# Designing an antibody Fv against a RelE/ParE family toxin

The target, a type II toxin-antitoxin system RelE/ParE family toxin from the DPANN group: MPYVLRPTSEFLKDIGRLDKSIRVIVEKRLERIKENPRLSKPLEHEANCYTERIKNFRIVFEVKGEEIILYRIRKRKQAYLS

The starting Fv, with heavy (HC) and light (LC) chains each numbered sequentially: VH: EVQLVQSGPELKKPGASVKVSCKASGYTFTNYFINWVRQAPGQGLEWMGWIDTDKGEPTYADDFKGRFVFSLDTSVSTAYLQISSLKAEDTAVYYCERYSRRGNWGQGTLVTVSS VL: DIQVTQSPSSLSASVGDRVTITCITSTDFKLFLNWYQQKPGKVPKLLISGATTLAPGVPSRFSGSGSGTDFTLTISSLQPEDVATYYCLQLFGDSWTFGQGTKVEIK

In silico complex, binder last:
């Protein structure tokens, strides 16, 4: 049974800044995430928080009850990360 | 079984205050946000905002910033809506709702404001 | 400002008819649009989340679809128990907006 999605204002700003081709991929991936969110990569030290990689971006979300709280879409390729 | 049981109907005069309760059972109260929704007689649904039951942090829709206050008592798994300086246009049924796959709603609380 | 416009405001149809209700939003992100049913004298009930996903226990005659900013709730074969007012809800961060509602009646 799919989870219900809850976008934050920050998430909606992030998705609005994406070029249309990336946005389509994000929307498709969110359909898969709501079916089984725990298949995404867990964040360390943050219970029920996950990331999902899409090209040069990642979606940051939390599973809380029967909701998936969509926090951010961050550009993953930071020049300063190993 | 998830249940949201609201307090009974209220008849108030303009200028008074009212506090509606929404007692939750059948789940871990702090795991879900509680939404508040208003429905004036013969009218549609109006989202008022929600409260984060874990942090106790309310969020209000623009039209409900001011006289409307959401609060909690997590020791009894209860959310509250307080309306101050009541006006005739506040006459409505007020619902609490747990946003979930099923969408669990309280039975509603009629607040009537008349002189 | 998020705008959500439902049409029609009311309709009357016969048992067995296909009924279509439309919701037009000012945003095109379909995953954040829900449909609710409110029978006379009853509390609202979630029918569809994310434009297309039926809530548990909702009969399969109900379906949802969306394209761009246009979203549709369809009842494939109207039943007497489907007499209700139907609402769409657009979730937009901390500003959620219900449509005005569509009252469905039996002729």
């Amino acid at each position: 049974m799919p989870y219900v999605l809850r976008p934050t204002s920050e998430f909606l700003k992030d998705i609005g800044r994406l070029d249309k081709s990336i946005r389509v991929i994000v929307e498709k991936r969110l359909e898969r995430i709501k079916e089984n969110p725990r298949l995404s990569k867990p964040l360390e030290h943050e219970a029920n928080c996950y990331t999902e990689r899409i090209k040069n971006f990642r979606i940051v979300f939390e599973v809380k009850g029967e909701e998936i709280i969509l926090y951010r879409i961050r550009k993953r390729k930071q020049a300063y990360l190993s | 079984e998830v249940q949201l049981v609201q307090s009974g109907p209220e008849l108030k005069k303009p200028g008074a205050s009212v506090k509606v309760s929404c007692k939750a059972s059948g789940y871990t109260f702090t795991n879900y946000f509680i939404n508040w929704v208003r429905q004036a007689p013969g009218q549609g649904l109006e989202w008022m905002g929600w409260i984060d039951t874990d942090k106790g942090e309310p969020t209000y829709a623009d039209d409900f910033k001011g006289r409307f206050v959401f609060s909690l008592d997590t020791s009894v798994s209860t959310a509250y809506l307080q309306i101050s300086s009541l006006k005739a246009e506040d006459t409505a049924v007020y619902y609490c709702e747990r946003y979930s796959r099923r969408g669990n709603w309280g039975q509603g609380t009629l607040v009537t404001v008349s002189s | 400002d998020i705008q959500v416009t439902q049409s029609p405001s009311s309709l009357s149809a016969s048992v067995g008819d296909r009924v279509t209700i439309t919701c037009i939003t000012s945003t095109d992100f379909k995953l954040f649009l829900n449909w609710y049913q409110q029978k006379p004298g009853k509390v609202p009930k979630l029918l569809i989340s994310g434009a297309t996903t039926l809530a548990p226990g909702v009969p399969s005659r109900f379906s949802g679809s969306g394209s761009g900013t246009d979203f549709t709730l369809t009842i494939s074969s109207l039943q007497p128990e489907d007499v209700a007012t139907y609402y769409c809800l657009q979730l937009f961060g901390d500003s959620w907006t219900f449509g005005q509602g569509t009252k469905v009646e039996i002729k």

All structures and binding outcomes here are computed predictions, with no measurements behind them.

## 1. CDR-L1 and CDR-L3

In the LC F29H/G93T variant, predicted binding was much weaker than in the starting design. LC Phe29 had rested against target Ile15, while LC Gly93 lay close to target Pro7, Thr8, Ser9 and Leu12. The variant could not be placed reliably on the target. Histidine may have been too polar beside isoleucine, or branched threonine too large for the glycine's space.

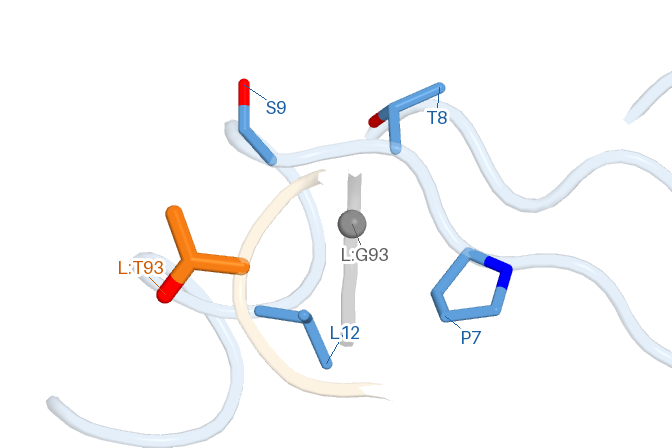
LC G93T near target Pro7, Thr8, Ser9 and Leu12, with the old side chain gray, the new one orange and target residues blue. Only one of the repeated predictions is pictured each time, with dashes for its possible hydrogen bonds; the text follows the consensus of the predictions, so the two can differ.

## 2. CDR-H1 and CDR-L3

The HC Y32F/LC G93A variant's predicted affinity sank far below that of the starting design. HC Tyr32, which lay against target Gly65 and Glu66, lost its hydroxyl, and LC position 93 gained a methyl group. Again the binding mode was uncertain. Both variants so far had replaced LC Gly93, suggesting a need for its small size or backbone freedom, though neither changed it alone.

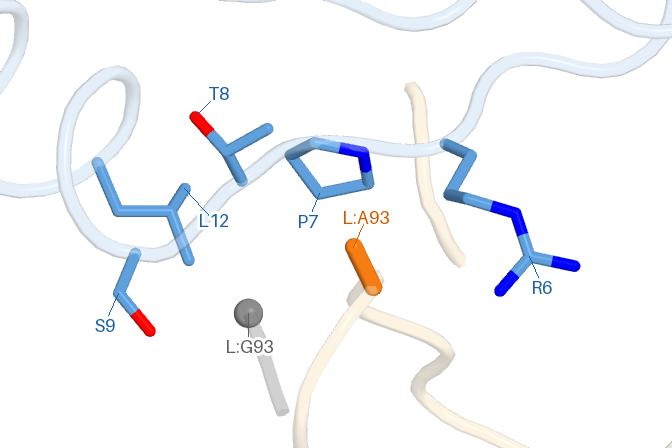
LC G93A, laid onto the earlier design's pose, near target Pro7, Thr8, Ser9 and Leu12.

## 3. CDR-H1 and CDR-L1

HC N31H/LC F32Y gave what was predicted to be a poorer binder than the starting design. HC position 31 only grazed target Lys64 and Gly65 with either side chain. LC Phe32 had nestled among target Leu5, Pro7, Phe11, Leu12 and Leu70, but tyrosine kept only Leu5 and Pro7. This hydrophobic pocket probably accommodated a hydroxyl poorly.

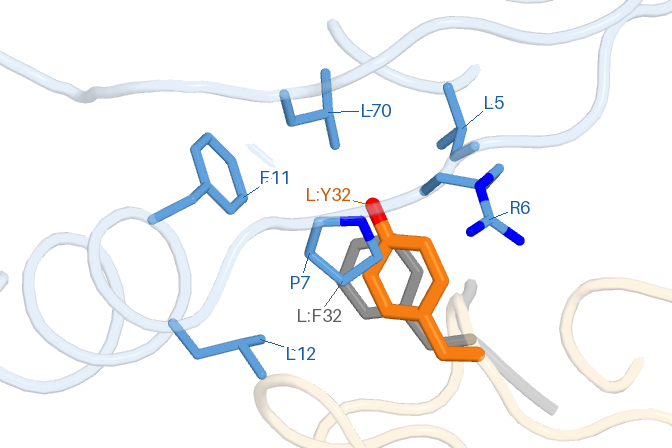
LC F32Y with target Leu5, Pro7, Phe11, Leu12 and Leu70.

## 4. CDR-H1 and CDR-L3

HC F33N/LC F92H made predicted binding stronger, and this became the best design so far. HC Phe33 had leaned on target Arg6, Lys64 and Ile69, whereas asparagine only brushed Arg6 and Glu67. LC His92 retained the old phenylalanine's contact with target Leu12. Nearby, HC Tyr32 gained a hydrogen bond to the backbone of target Glu66. A small polar residue may have suited the charged surroundings of HC position 33, but the two substitutions were not separated.

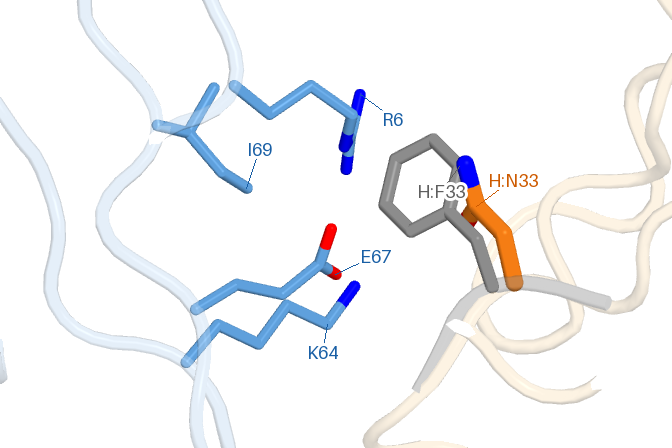
HC F33N with target Arg6, Lys64, Glu67 and Ile69.

## 5. CDR-H1 and CDR-H3

The predicted affinity of HC T30V/N31G/Y99I, set against the best design so far, came out behind. HC Val30 lost threonine's slight contact with target Lys64, while HC Gly31 made a backbone hydrogen bond with target Gly65. HC Tyr99 had spanned target Val4 and Glu67, but the shorter isoleucine reached only Glu67. That loss, along with the hydrogen bond from HC Tyr32, may have outweighed the gains.

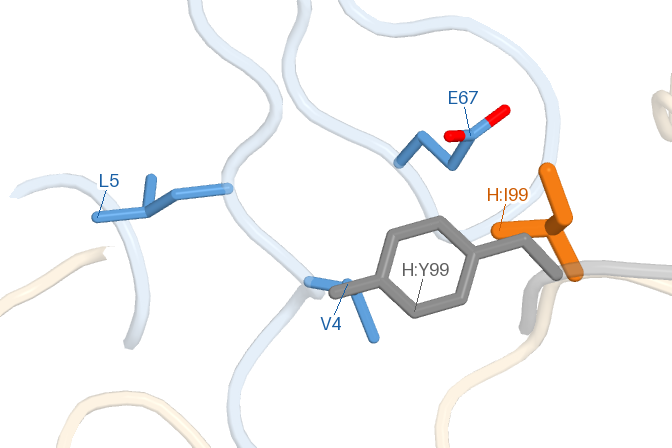
HC Y99I with target Val4, Leu5 and Glu67.

## 6. CDR-H3

In the HC Y99D/R101K variant, modelled binding was much weaker than in the best design so far. HC Asp99 gave up target Val4 and brought a negative charge close to target Glu67, which would be expected to repel it. HC Arg101 had contacted target Met1 and Glu66 and hydrogen-bonded to the Met1 backbone. Lysine bonded to the Pro2 backbone instead and held Glu66 only through its own main chain. HC Tyr32 also lost its hold on Glu66.

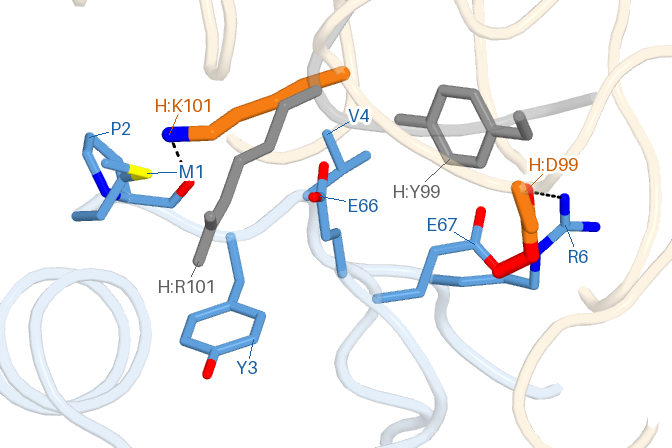
HC Y99D/R101K with target Met1, Pro2, Val4, Glu66 and Glu67.

## 7. CDR-H2 and CDR-H3

The HC D52E/R101T variant's computed affinity fell below that of the best design so far. HC Asp52 had been in marginal contact with target Lys64, and the longer glutamate found no lasting partner. HC Thr101 hydrogen-bonded to target Glu66 and touched Pro2 and Tyr3, but lost Met1, as did LC Pro56. Arginine's length probably helped secure the target's N-terminus.

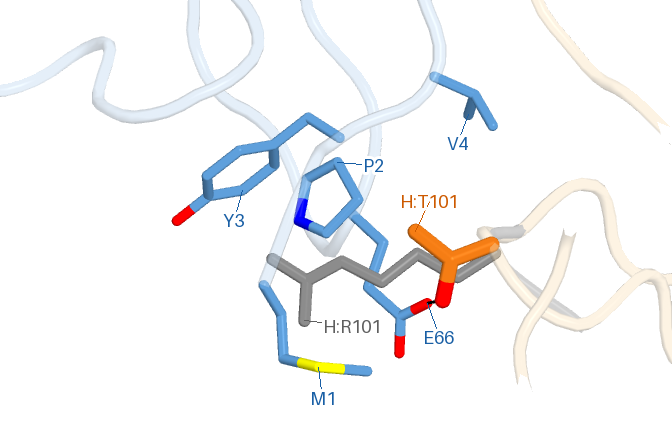
HC R101T with target Met1, Pro2, Tyr3 and Glu66.

## 8. CDR-H3 and CDR-L1

HC R98S/R101K with LC L31I was predicted to be a far poorer binder than the best design so far. Both HC arginines had been near target Glu66, Arg98 only loosely, and LC Leu31 had contacted target Leu5, Glu27, Leu30 and Glu31. No dependable complex emerged, so the new contacts were unknown. Less positive charge near Glu66, or isoleucine's branching close to the backbone, could have contributed.

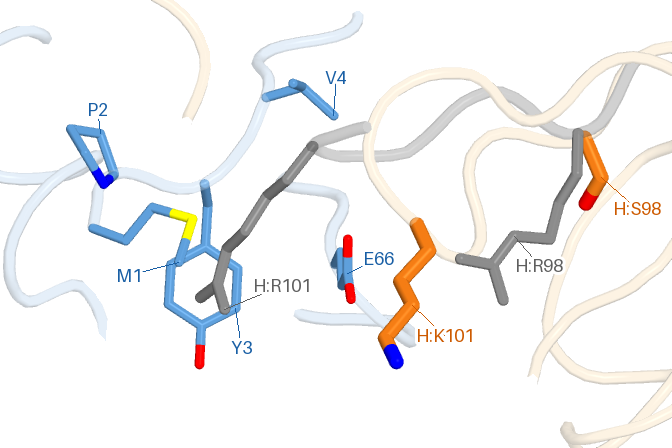
HC R98S/R101K, laid onto the earlier design's pose, near target Met1, Pro2 and Glu66.

## 9. CDR-H3 and CDR-L1

HC S100G/LC L33F strengthened predicted binding, and both substitutions were carried forward. HC Ser100 had pressed against target Glu66, whereas glycine only skimmed Val4 and Glu66. LC position 33 made no consistent target contact before or after. Elsewhere, HC Asn31 and Asn33 gained hydrogen bonds to target Gly65 and Lys64, and LC Leu91 met target Pro7, although HC Tyr32 lost its hydrogen bond. The benefit therefore seemed indirect, perhaps from a resettling of the loops.

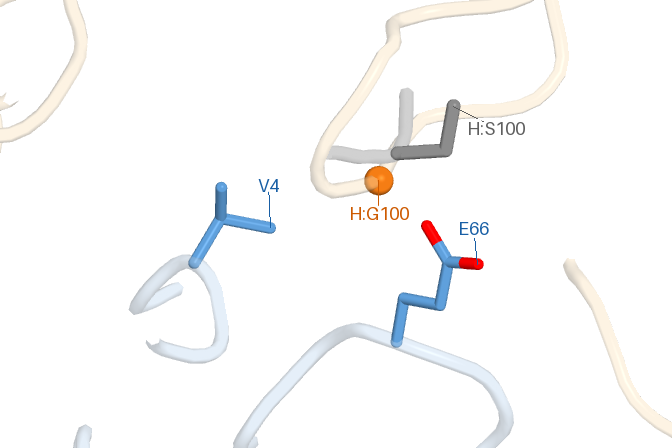
HC S100G with target Val4 and Glu66.

## 10. CDR-H2, CDR-H3 and CDR-L1

The predicted affinity of HC W50E/G100S with LC F32L came out far behind the best design so far. HC Glu50 turned tryptophan's light contact with target Arg6 into a salt bridge. Serine's return at HC position 100 coincided with the loss of the hydrogen bonds just gained. LC Leu32 kept only target Pro7 from the pocket that phenylalanine had filled. The new salt bridge apparently could not repay these losses.

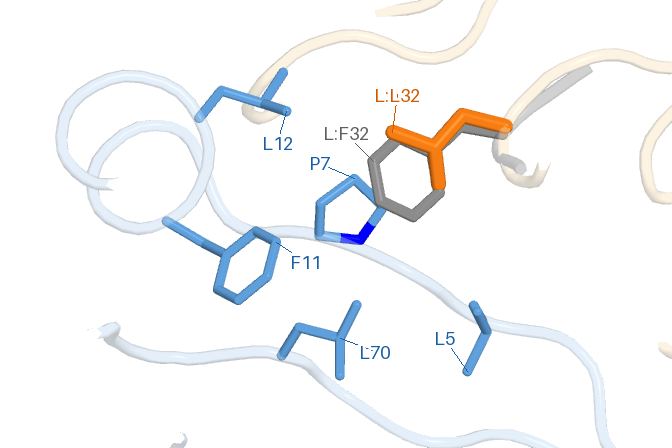
LC F32L with target Leu5, Pro7, Phe11, Leu12 and Leu70.

## 11. CDR-L1 and CDR-L3

In the LC F32L/G93K variant, predicted binding was much weaker than in the best design so far. LC Leu32 reached target Leu5 and Pro7 but missed Phe11, Leu12 and Leu70, suggesting that hydrophobicity without the ring's size and shape was insufficient. LC Lys93 settled against target Leu12, while LC Phe29 lost that contact and LC Asp94 lost its backbone hydrogen bond to target Ser9. The lysine may have crowded its neighbours.

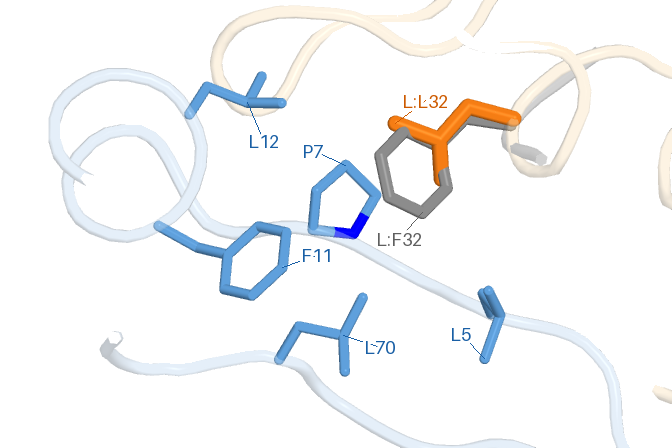
LC F32L with the target pocket of Leu5, Pro7, Phe11, Leu12 and Leu70.

## 12. CDR-H2, CDR-L2 and CDR-L3

With HC E57K and LC A51G/L91M, predicted affinity rose above the best design so far, and all three substitutions were kept. Neither HC position 57 nor LC position 51 engaged the target steadily, before or after. LC Leu91 had contacted target Arg6 and Pro7, and the more flexible methionine kept only Pro7. These contacts did not explain the gain.

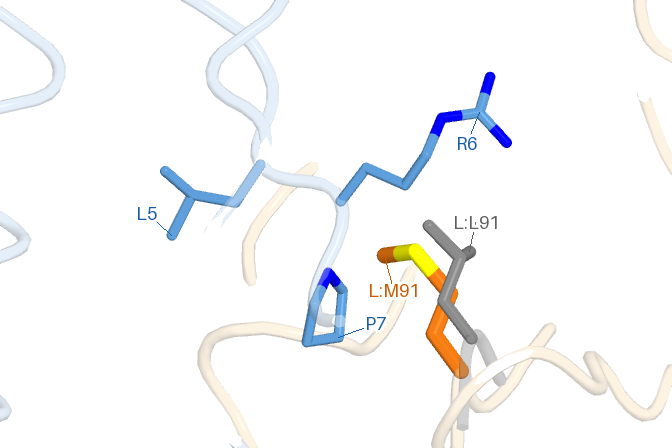
LC L91M with target Leu5, Arg6 and Pro7.

## 13. CDR-H1, CDR-H3 and CDR-L3

HC N31Y/R101Y with LC W96E gave a poorer predicted binder than the best design so far. HC Tyr31 preserved the backbone hydrogen bond with target Gly65, and LC Glu96 replaced tryptophan's packing against target Arg6 with a salt bridge. HC Tyr101, however, lost arginine's salt bridge with target Glu66 and its hydrogen bonds to the Met1 and Pro2 backbone. A neutral ring probably could not stand in for the long, charged side chain.

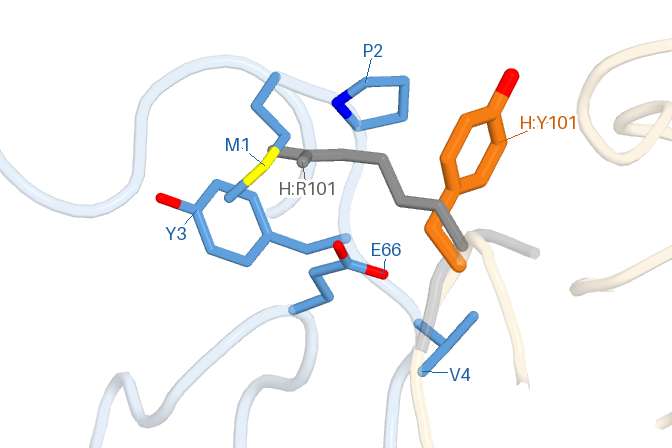
HC R101Y with target Met1, Pro2 and Glu66.

## 14. CDR-H3, CDR-L1 and CDR-L3

HC G100D with LC L31V/D94L made predicted binding weaker than in the best design so far. HC Asp100 placed a negative charge beside target Glu66. The shorter LC Val31 kept target Glu31 and gained Leu5, but lost Glu27 and Leu30. LC Leu94 lacked the backbone hydrogen bond to target Ser9, and LC Asp28 let go of target Arg23. Repulsion and poorer helix coverage were both plausible causes.

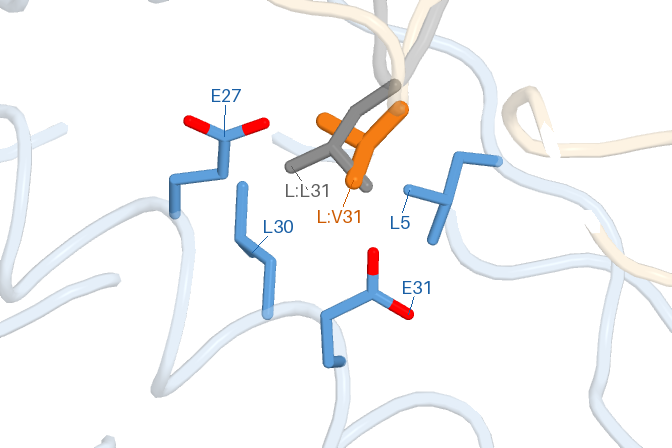
LC L31V with target Leu5, Glu27, Leu30 and Glu31.

## 15. CDR-H3 and CDR-L1

The computed affinity of HC Y99M/LC D28S came out behind the best design so far. HC Met99 touched target Glu67 but missed Val4, as isoleucine and aspartate had. LC Asp28 had held target Arg23 through a salt bridge and a backbone hydrogen bond, and neutral serine kept neither. Either loss could have accounted for the decline.

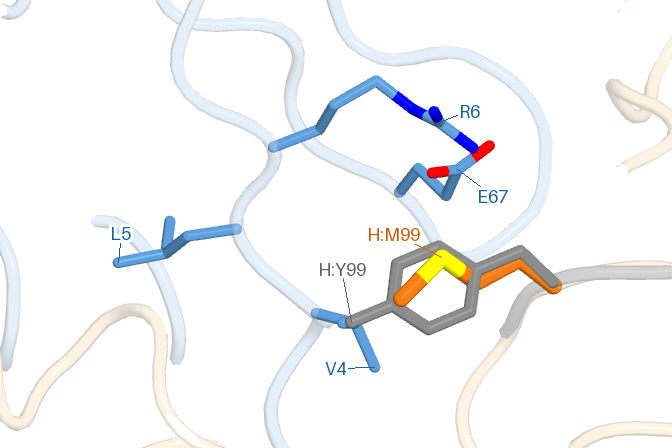
HC Y99M with target Val4 and Glu67.

## 16. CDR-H2 and CDR-L1

In the HC T53F/LC D28N variant, predicted binding was much weaker than in the best design so far. HC Phe53 could not make threonine's hydrogen bond to target Lys64, and uncharged LC Asn28 left target Arg23 and merely grazed Glu27. The Fv shifted, with HC Tyr32 moving from target Gly65 and Glu66 to Arg6 and Glu67. Losing polar anchors on both chains may have allowed the slide.

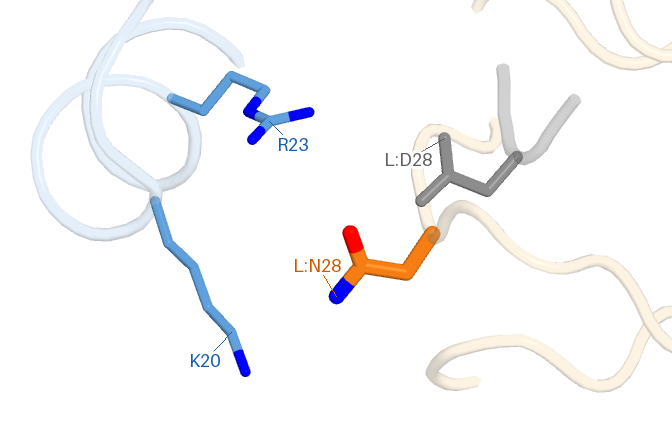
LC D28N with target Lys20 and Arg23.

## What the predictions favor

Variant 12 was the best overall, with a confidently modelled interface and much stronger predicted binding than the starting design. It carried HC F33N/E57K/S100G and LC L33F/A51G/L91M/F92H.

Its sequence: VH: EVQLVQSGPELKKPGASVKVSCKASGYTFTNYNINWVRQAPGQGLEWMGWIDTDKGKPTYADDFKGRFVFSLDTSVSTAYLQISSLKAEDTAVYYCERYGRRGNWGQGTLVTVSS VL: DIQVTQSPSSLSASVGDRVTITCITSTDFKLFFNWYQQKPGKVPKLLISGGTTLAPGVPSRFSGSGSGTDFTLTISSLQPEDVATYYCLQMHGDSWTFGQGTKVEIK

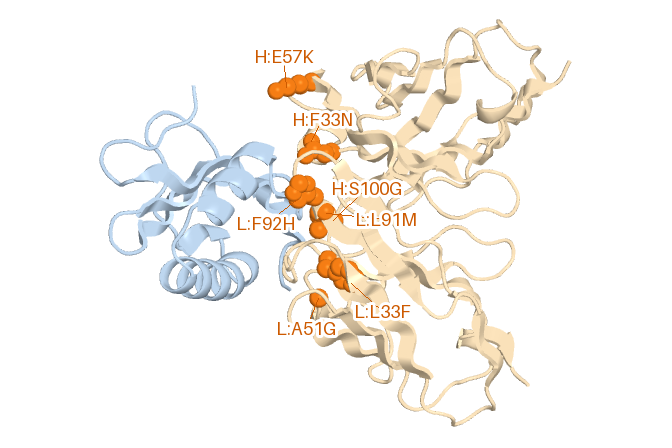
The final complex, with the target pale blue, the binder pale orange and side chains that differ from the start as orange spheres.

Every variant combined substitutions, so preferences at single positions remain inferences. On the light chain, the predictions favored LC Phe32 in the target's hydrophobic pocket, flanked by LC Phe29 and Leu31 against the helices. They also favored acidic LC Asp28 opposite target Arg23 and glycine at LC position 93.

On the heavy chain, they favored HC Arg101 bridging the target's N-terminus and Glu66, HC Tyr99 reaching target Val4, and HC Tyr32 against target Gly65 and Glu66. Small polar or acidic residues, HC Asn33, Asp52 and Thr53, surrounded target Lys64, and glycine appeared to suit HC position 100.

The predictions argued against acidic side chains beside target Glu66 or Glu67, any side chain at LC position 93, and a hydroxyl or a smaller residue at LC position 32. Trading HC Trp50 or LC Trp96 for a salt bridge with target Arg6 also failed to rescue either variant that included it.